User: The target is a post-transcriptional regulator from Bacillales.

Target sequence: METDDRPMTEEEWVATIEYLCNSKAEEFHLFGYEHVSGEEIWLCVSEKYGKTGQPAKHQVVNDILSLKVTKFMNFMTLSAFKGTHF

Starting antibody Fv, numbered sequentially along each chain: VH: EVQLVESGGGLVQPGRSLRLSCTASGFTFSNFWMSWVRQAPGKGLEWVAEIQSKANNYHTEYAESVKGRFTISRDDSKSIVYLQMNSLRTEDTALYYCTRVGYMPTRKPFQMYYAMDVWGKGTTVTVSS VL: DIQMTQSPSSVSASVGDRVTITCRASQSISSYLNWYQQKPGKAPKLLIYAADSLESGVPSRFSGSGSGTDFTLTISSLQPEDFASYFCQQMLSTPRTFGGGTKVEME

A model of the two together, with the target as the first chain:
Amino acid sequence: METDDRPMTEEEWVATIEYLCNSKAEEFHLFGYEHVSGEEIWLCVSEKYGKTGQPAKHQVVNDILSLKVTKFMNFMTLSAFKGTHF
Amino acid sequence: EVQLVESGGGLVQPGRSLRLSCTASGFTFSNFWMSWVRQAPGKGLEWVAEIQSKANNYHTEYAESVKGRFTISRDDSKSIVYLQMNSLRTEDTALYYCTRVGYMPTRKPFQMYYAMDVWGKGTTVTVSS
Amino acid sequence: DIQMTQSPSSVSASVGDRVTITCRASQSISSYLNWYQQKPGKAPKLLIYAADSLESGVPSRFSGSGSGTDFTLTISSLQPEDFASYFCQQMLSTPRTFGGGTKVEME
């Protein structure tokens, strides 16, 4: 079986992000947070990149996979308090 | 304050070399991609080179017009990006801007957007006989 | 390489006018399109990123639109401080090509 070692296209990368974020949202549904969307997961995960700089792709994947519900809920609470819309 | 301050410009003869420096402050320099953009007198903007962060293995890219003659590099411990310019030509005469390439927050999901969100004031390079 | 064609190259306008600047990419760049403003003697300043998102501190009279190959920057009511040159730039791939610029000048 030949490994696929070509670089990801931008479309493939975007699809990967979407898949991982939707999967994380489904994980949070199991914890009782039934209205969480993959889009909200992405906004939460990516918020820091504007301050901490450009991540490598593997860092993005890890940030999505390791996101804890408590951090996500704190993000949602602070965003609602500041009047930030989703 | 996020700041970029370029230096090292000057008047040089064709065929000579010059090294530009850009000193960064006010942000975690080692995490950001950096770039050089130039503007010839009375002309538009031309992208010259970029250097990615350590997380991206310091990958570099160059405009075809400078490839093989210019080298972009960085020293993360000093927060400086350099542009080594060899074999200078009269068409390299320009104001050289240092830029930070920032991740831009957006409500558009799942796509990662970048922009040159911080610019220095530039340093002038004049190549003439 | 992705070519960026910007038009018009210049426009004469008066305060209060609506100004529209267009930018066309030689191939689809999705929404990876930025707009910069450059006032005389100054460095460029980011106005709009991701085709239509305003940078912090940019007045709401500026707006961007488009996706794919055709993009527009609009100034809804020109102010004296808006007389400047404007450049589009694609960020999908290297080289990070700029459009040729549009000079907005007082009529």

Reply: Every structure and binding outcome here is a computed prediction, not a measurement.

User: The first candidate changes heavy N to W at position 31, Y to L at 103 and R to V at 107, plus light Y to N at 32. What is the net effect on binding?

Reply: A predicted net loss, so the starting design remains the parent. Heavy W31 trades hydrogen bonds with target T52 and Q54 for one with K51, while heavy L103 still meets target Y49. Heavy V107 loses target H85, and light N32 loses target E10. No single replacement can be blamed.

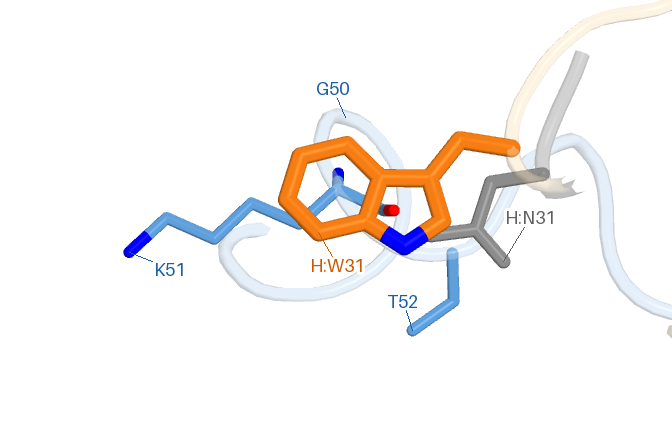
Heavy N to W at position 31 near target K51 and T52, with the old side chain gray, the new orange and the target blue. The close-ups each come from a single predicted structure, whose polar contacts are dashed; the text counts only contacts that most of the models share.

User: Tell me if heavy N to V at position 31 with F to Y at 110 compromises binding.

Reply: It doesn't; predicted binding strengthens, and this becomes the parent. Heavy V31 gives up a hydrogen bond to target T52 but rests against T52 and G53. Heavy Y110 keeps the ring's contacts with target I17, E18, C21, G38, E39 and W42, adding a hydrogen bond to E39's backbone. Either replacement could be responsible.

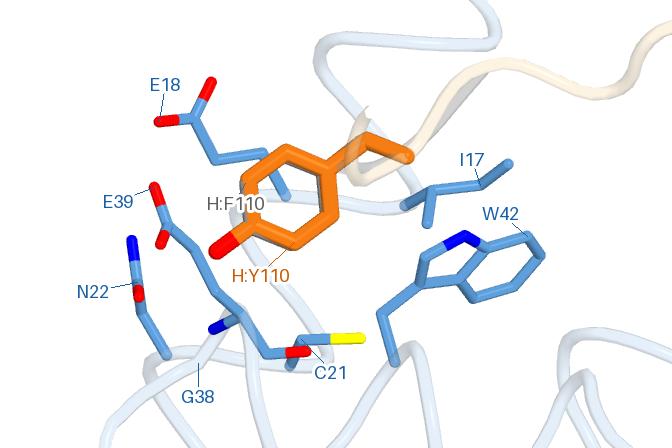
Heavy F to Y at position 110 among target I17, C21, E39 and W42.

User: Is heavy V to D at position 31 going to make binding worse?

Reply: Yes, it is predicted to be worse. Heavy D31 touches target K51 instead of T52 and G53, and heavy positions 31, 33 and 101 lose backbone hydrogen bonds with target Q54. A charge here may unsettle the fit against this target loop.

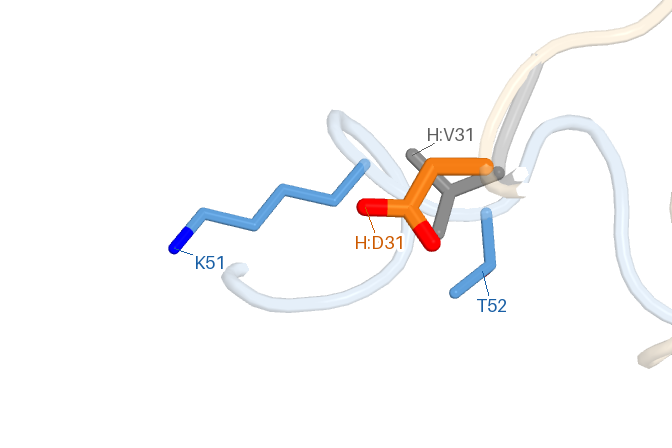
Heavy V to D at position 31 beside target K51 and T52.

User: What is the net effect of heavy W to N at position 33, N to T at 56 and Y to I at 103, plus light S to R at 30?

Reply: A predicted net gain, and all four enter the parent. Heavy N33 hydrogen-bonds to target Q54, and heavy T56 leans against it. Heavy I103 keeps target Y49 and exchanges G50 for G53 and Q54. Light R30 adds a salt bridge to target E11. Their contributions cannot be separated.

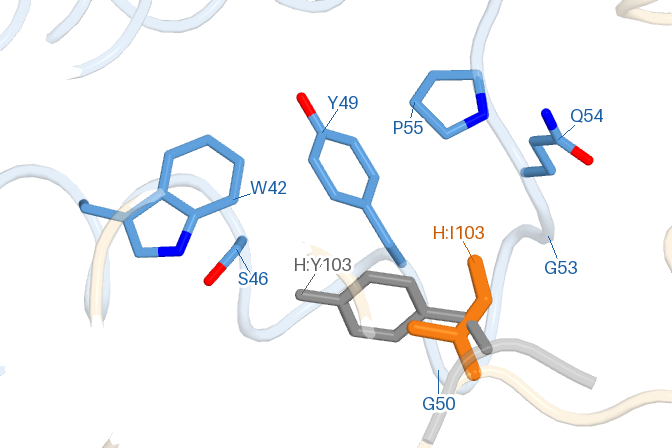
Heavy Y to I at position 103 near target Y49, G53 and Q54.

User: Tell me if heavy Q to I at position 52 with M to D at 112 compromises binding.

Reply: Yes, severely, in the prediction. Heavy I52 makes fuller contact with target Q54, but heavy D112 only grazes target W42, Y49 and P55, where methionine nestles. A short, charged side chain probably suits that hydrophobic patch poorly.

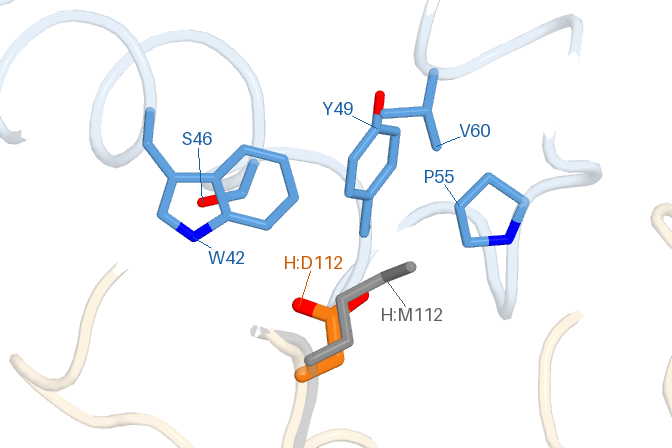
Heavy M to D at position 112 near target W42, Y49 and P55.

User: Will a candidate with heavy N to W at position 33 and I to W at 103 bind worse?

Reply: Yes, it is modelled as far worse. Heavy W33 touches target Q54 without asparagine's hydrogen bond. Heavy W103 retains only target Y49, and heavy T56 also loses Q54. Two bulky rings may fit this loop badly.

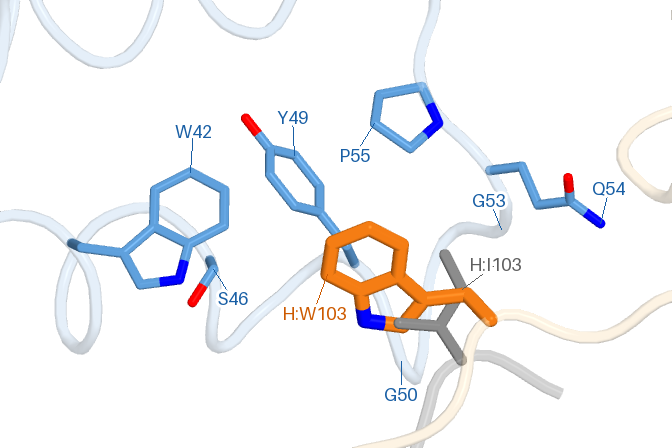
Heavy I to W at position 103 near target Y49, G53 and Q54.

User: What is the net effect of heavy V to D at position 31, A to S at 55, I to F at 103 and M to Q at 112?

Reply: A large predicted loss. In the parent, these positions meet target W42, Y49 and the stretch from T52 to P55. The candidate cannot be placed reliably, so its contacts offer no explanation.

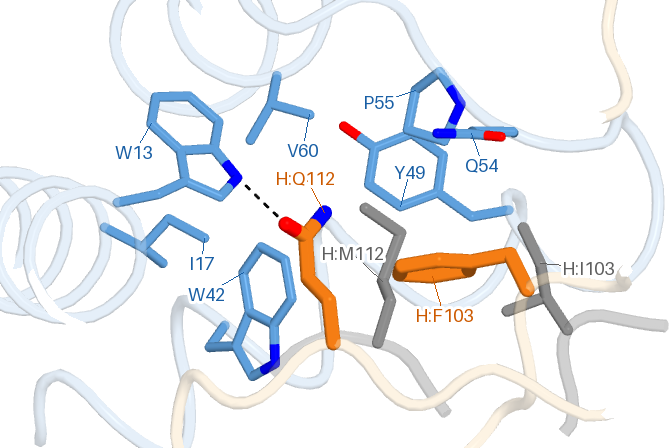
Heavy M to Q at position 112 and I to F at 103, with target W42, Y49 and P55.

User: Tell me if heavy V to D at position 31 alone compromises the current parent.

Reply: Yes, predicted binding falls sharply. Heavy D31 keeps target T52, and it and heavy Y114 gain hydrogen bonds with target Q54, while heavy N33 loses its own. Those contacts hardly explain the drop. Aspartate hurts in both parents, perhaps because stripping water from its charge is costly.

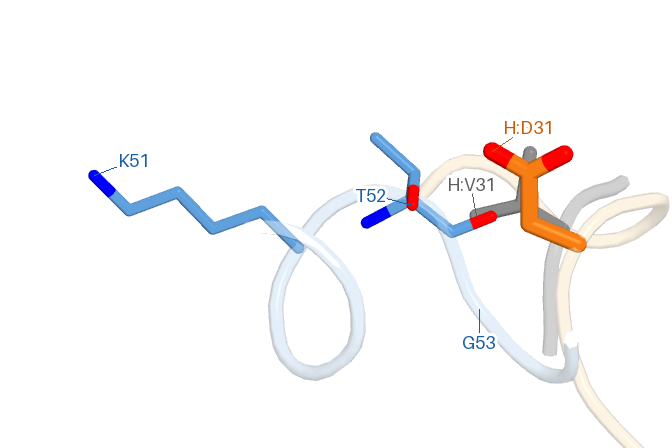
Heavy V to D at position 31 beside target K51, T52 and G53.

User: Is a candidate with heavy Q to T at position 52 and T to V at 56 going to bind worse?

Reply: No, about equally in the prediction, so the parent stays. Heavy position 52 still only brushes target Q54, and heavy V56 touches Q54 as threonine does, suggesting that hydroxyl is dispensable.

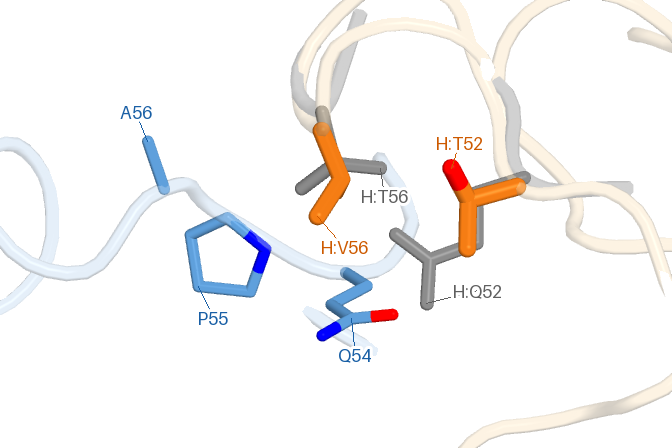
Heavy T to V at position 56 and Q to T at 52, near target Q54, P55 and A56.

User: What is the net effect of heavy Y to F at position 110?

Reply: Essentially none is predicted, and the parent keeps tyrosine. Heavy F110 loses the hydrogen bond to target E39 but preserves the other contacts. The ring seems to matter most, which hints that heavy V31 contributes to the earlier gain.

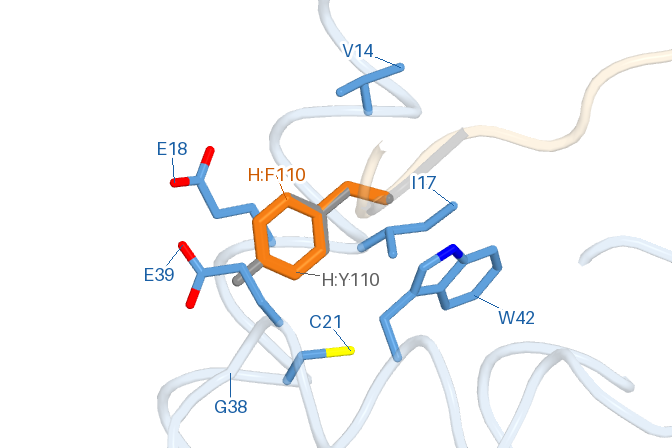
Heavy Y to F at position 110 among target I17, C21, E39 and W42.

User: Tell me if heavy Q to D at position 52 and Y to H at 110, plus light R to Q at 30 and Y to P at 32, compromise binding.

Reply: Yes, predicted binding is much weaker. The replacements remove the heavy tyrosine beside target W42 and the light side chains bonding with target E10 and E11. The new arrangement is too uncertain to show which loss matters.

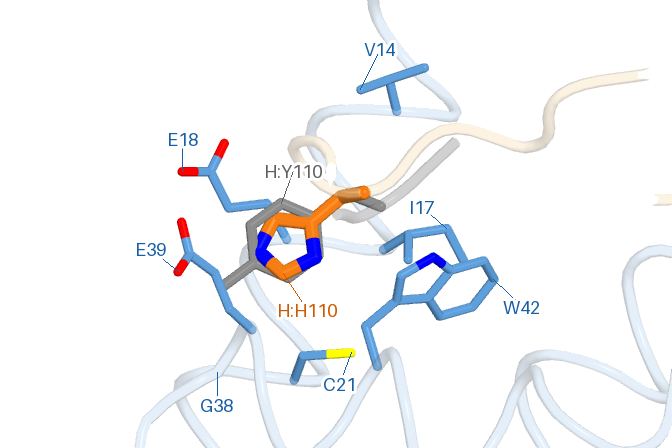
Heavy Y to H at position 110, with target I17, E39 and W42.

User: Will heavy Y to R at position 110 with light L to W at 92 make binding worse?

Reply: Yes, far worse, by prediction. The parent's light L92 touches target E10, but no dependable structure shows the new contacts. Arginine may be a poor match for the partly hydrophobic site around heavy position 110, though the tryptophan could also contribute.

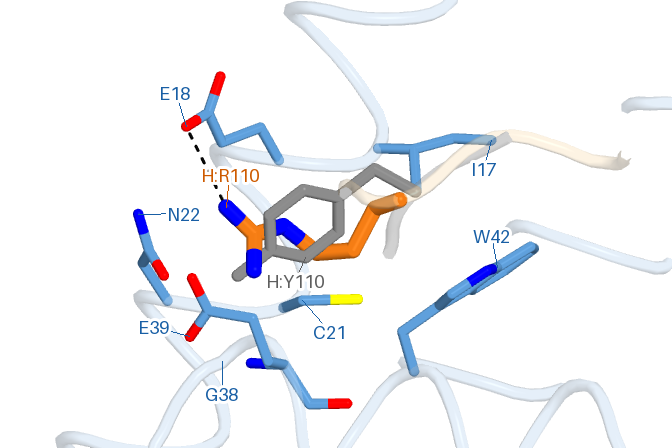
Heavy Y to R at position 110, with target I17, E18, E39 and W42.

User: What is the net effect of heavy F to M at position 32, Y to V at 110 and Y to R at 114, plus light Y to F at 32?

Reply: A large computed loss. Heavy V110 reaches only target V14, leaving the ring's site, and light F32, lacking a hydroxyl, loses target E10. Heavy M32 touches target K51 and heavy R114 hydrogen-bonds to target Q54, apparently without compensating.

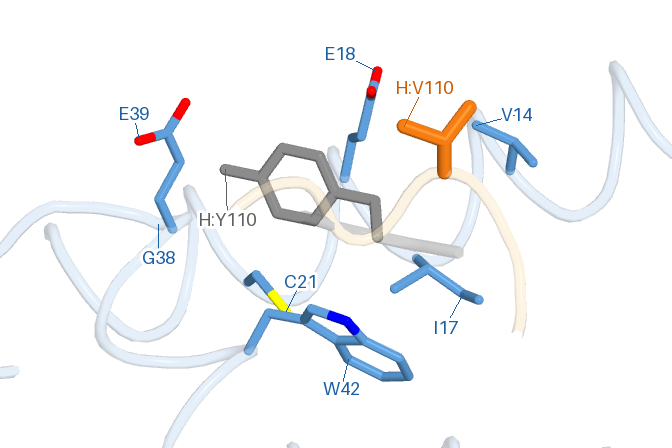
Heavy Y to V at position 110 near target V14, I17 and W42.

User: Tell me if light L to I at position 92 compromises binding.

Reply: No, predicted binding is about the same, and the parent stays. Light I92 loses leucine's contact with target E10, so that contact probably adds little.

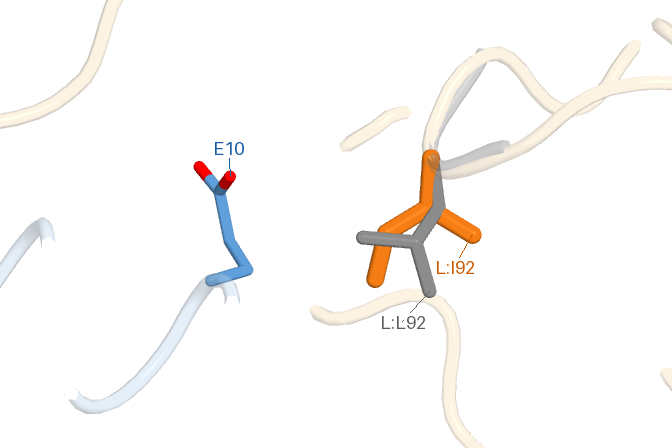
Light L to I at position 92 near target E10.

User: Will a candidate with heavy V to H at position 31, A to F at 55, Y to I at 110 and Q to M at 111 bind worse?

Reply: Yes, it is expected to bind far worse. Heavy H31 and M111 add hydrogen bonds, and heavy F55 settles against target Q54 and A56. However, heavy I110 loses target G38 and the E39 hydrogen bond, while heavy N33 and T56 release target Q54. The missing ring and rearrangement around Q54 may outweigh the additions.

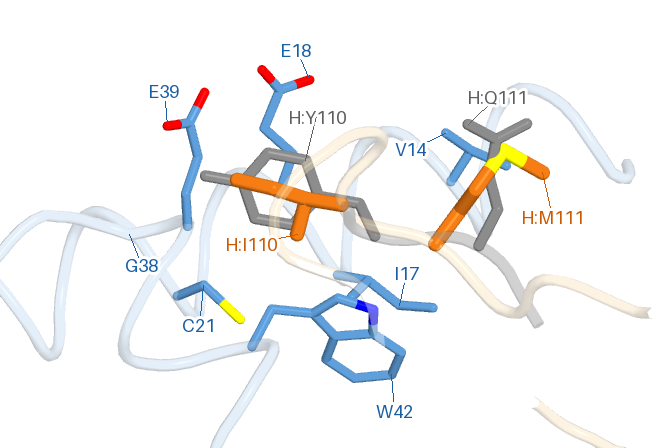
Heavy Y to I at position 110 and Q to M at 111, near target V14, E39 and W42.

User: What is the net effect of heavy Y to D at position 113?

Reply: A predicted net gain, making this the parent. Neither residue holds a stable contact with the target, so the effect looks indirect, perhaps through the shape of CDR-H3. Heavy T106 now touches target L43 and F86 and hydrogen-bonds to S46, while heavy Q111 leaves target V14.

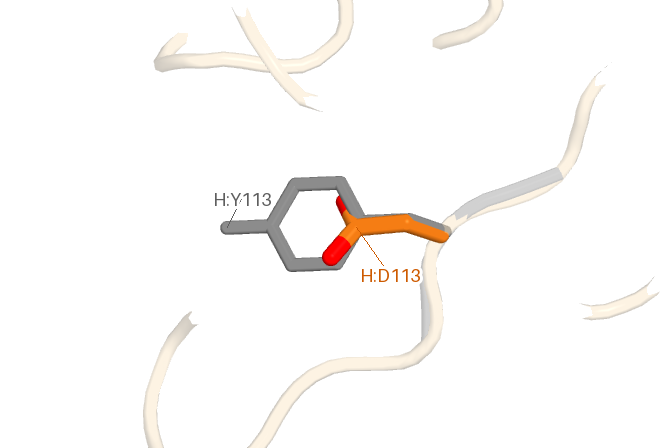
Heavy Y to D at position 113, with no target residue close enough to draw.

User: Which design is best overall, and what does this target want?

Reply: That latest parent, predicted to bind far better than the start. It carries heavy V31, N33, T56, I103, Y110 and D113, plus light R30.

Final sequence: VH: EVQLVESGGGLVQPGRSLRLSCTASGFTFSVFNMSWVRQAPGKGLEWVAEIQSKATNYHTEYAESVKGRFTISRDDSKSIVYLQMNSLRTEDTALYYCTRVGIMPTRKPYQMDYAMDVWGKGTTVTVSS VL: DIQMTQSPSSVSASVGDRVTITCRASQSIRSYLNWYQQKPGKAPKLLIYAADSLESGVPSRFSGSGSGTDFTLTISSLQPEDFASYFCQQMLSTPRTFGGGTKVEME

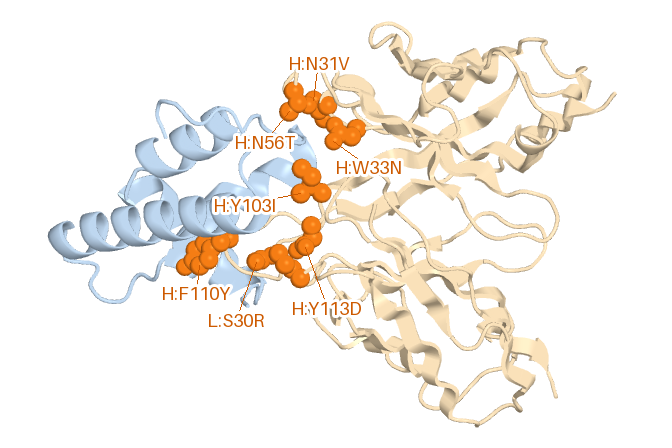
The final complex, with the target pale blue, the binder pale orange and changed side chains as orange spheres.

The predictions favor tyrosine or phenylalanine at heavy 110, between the target helices bearing I17 and W42, and hydrophobic methionine at heavy 112 against target W42, Y49 and P55. Along the target's T52 to Q54 stretch, they favor modestly sized heavy side chains: valine at 31, hydrogen-bonding asparagine at 33, threonine or valine at 56 and isoleucine at 103. Aspartate at heavy 113 appears to help heavy T106 engage. Light Y32 keeps its hydrogen bond to target E10, whereas light R30's salt bridge is not among the final contacts.

The clearest thing to avoid is aspartate at heavy 31. Combined replacements also argue, less directly, against aliphatic residues, histidine or arginine at heavy 110, aspartate or glutamine at heavy 112, and giving up light Y32.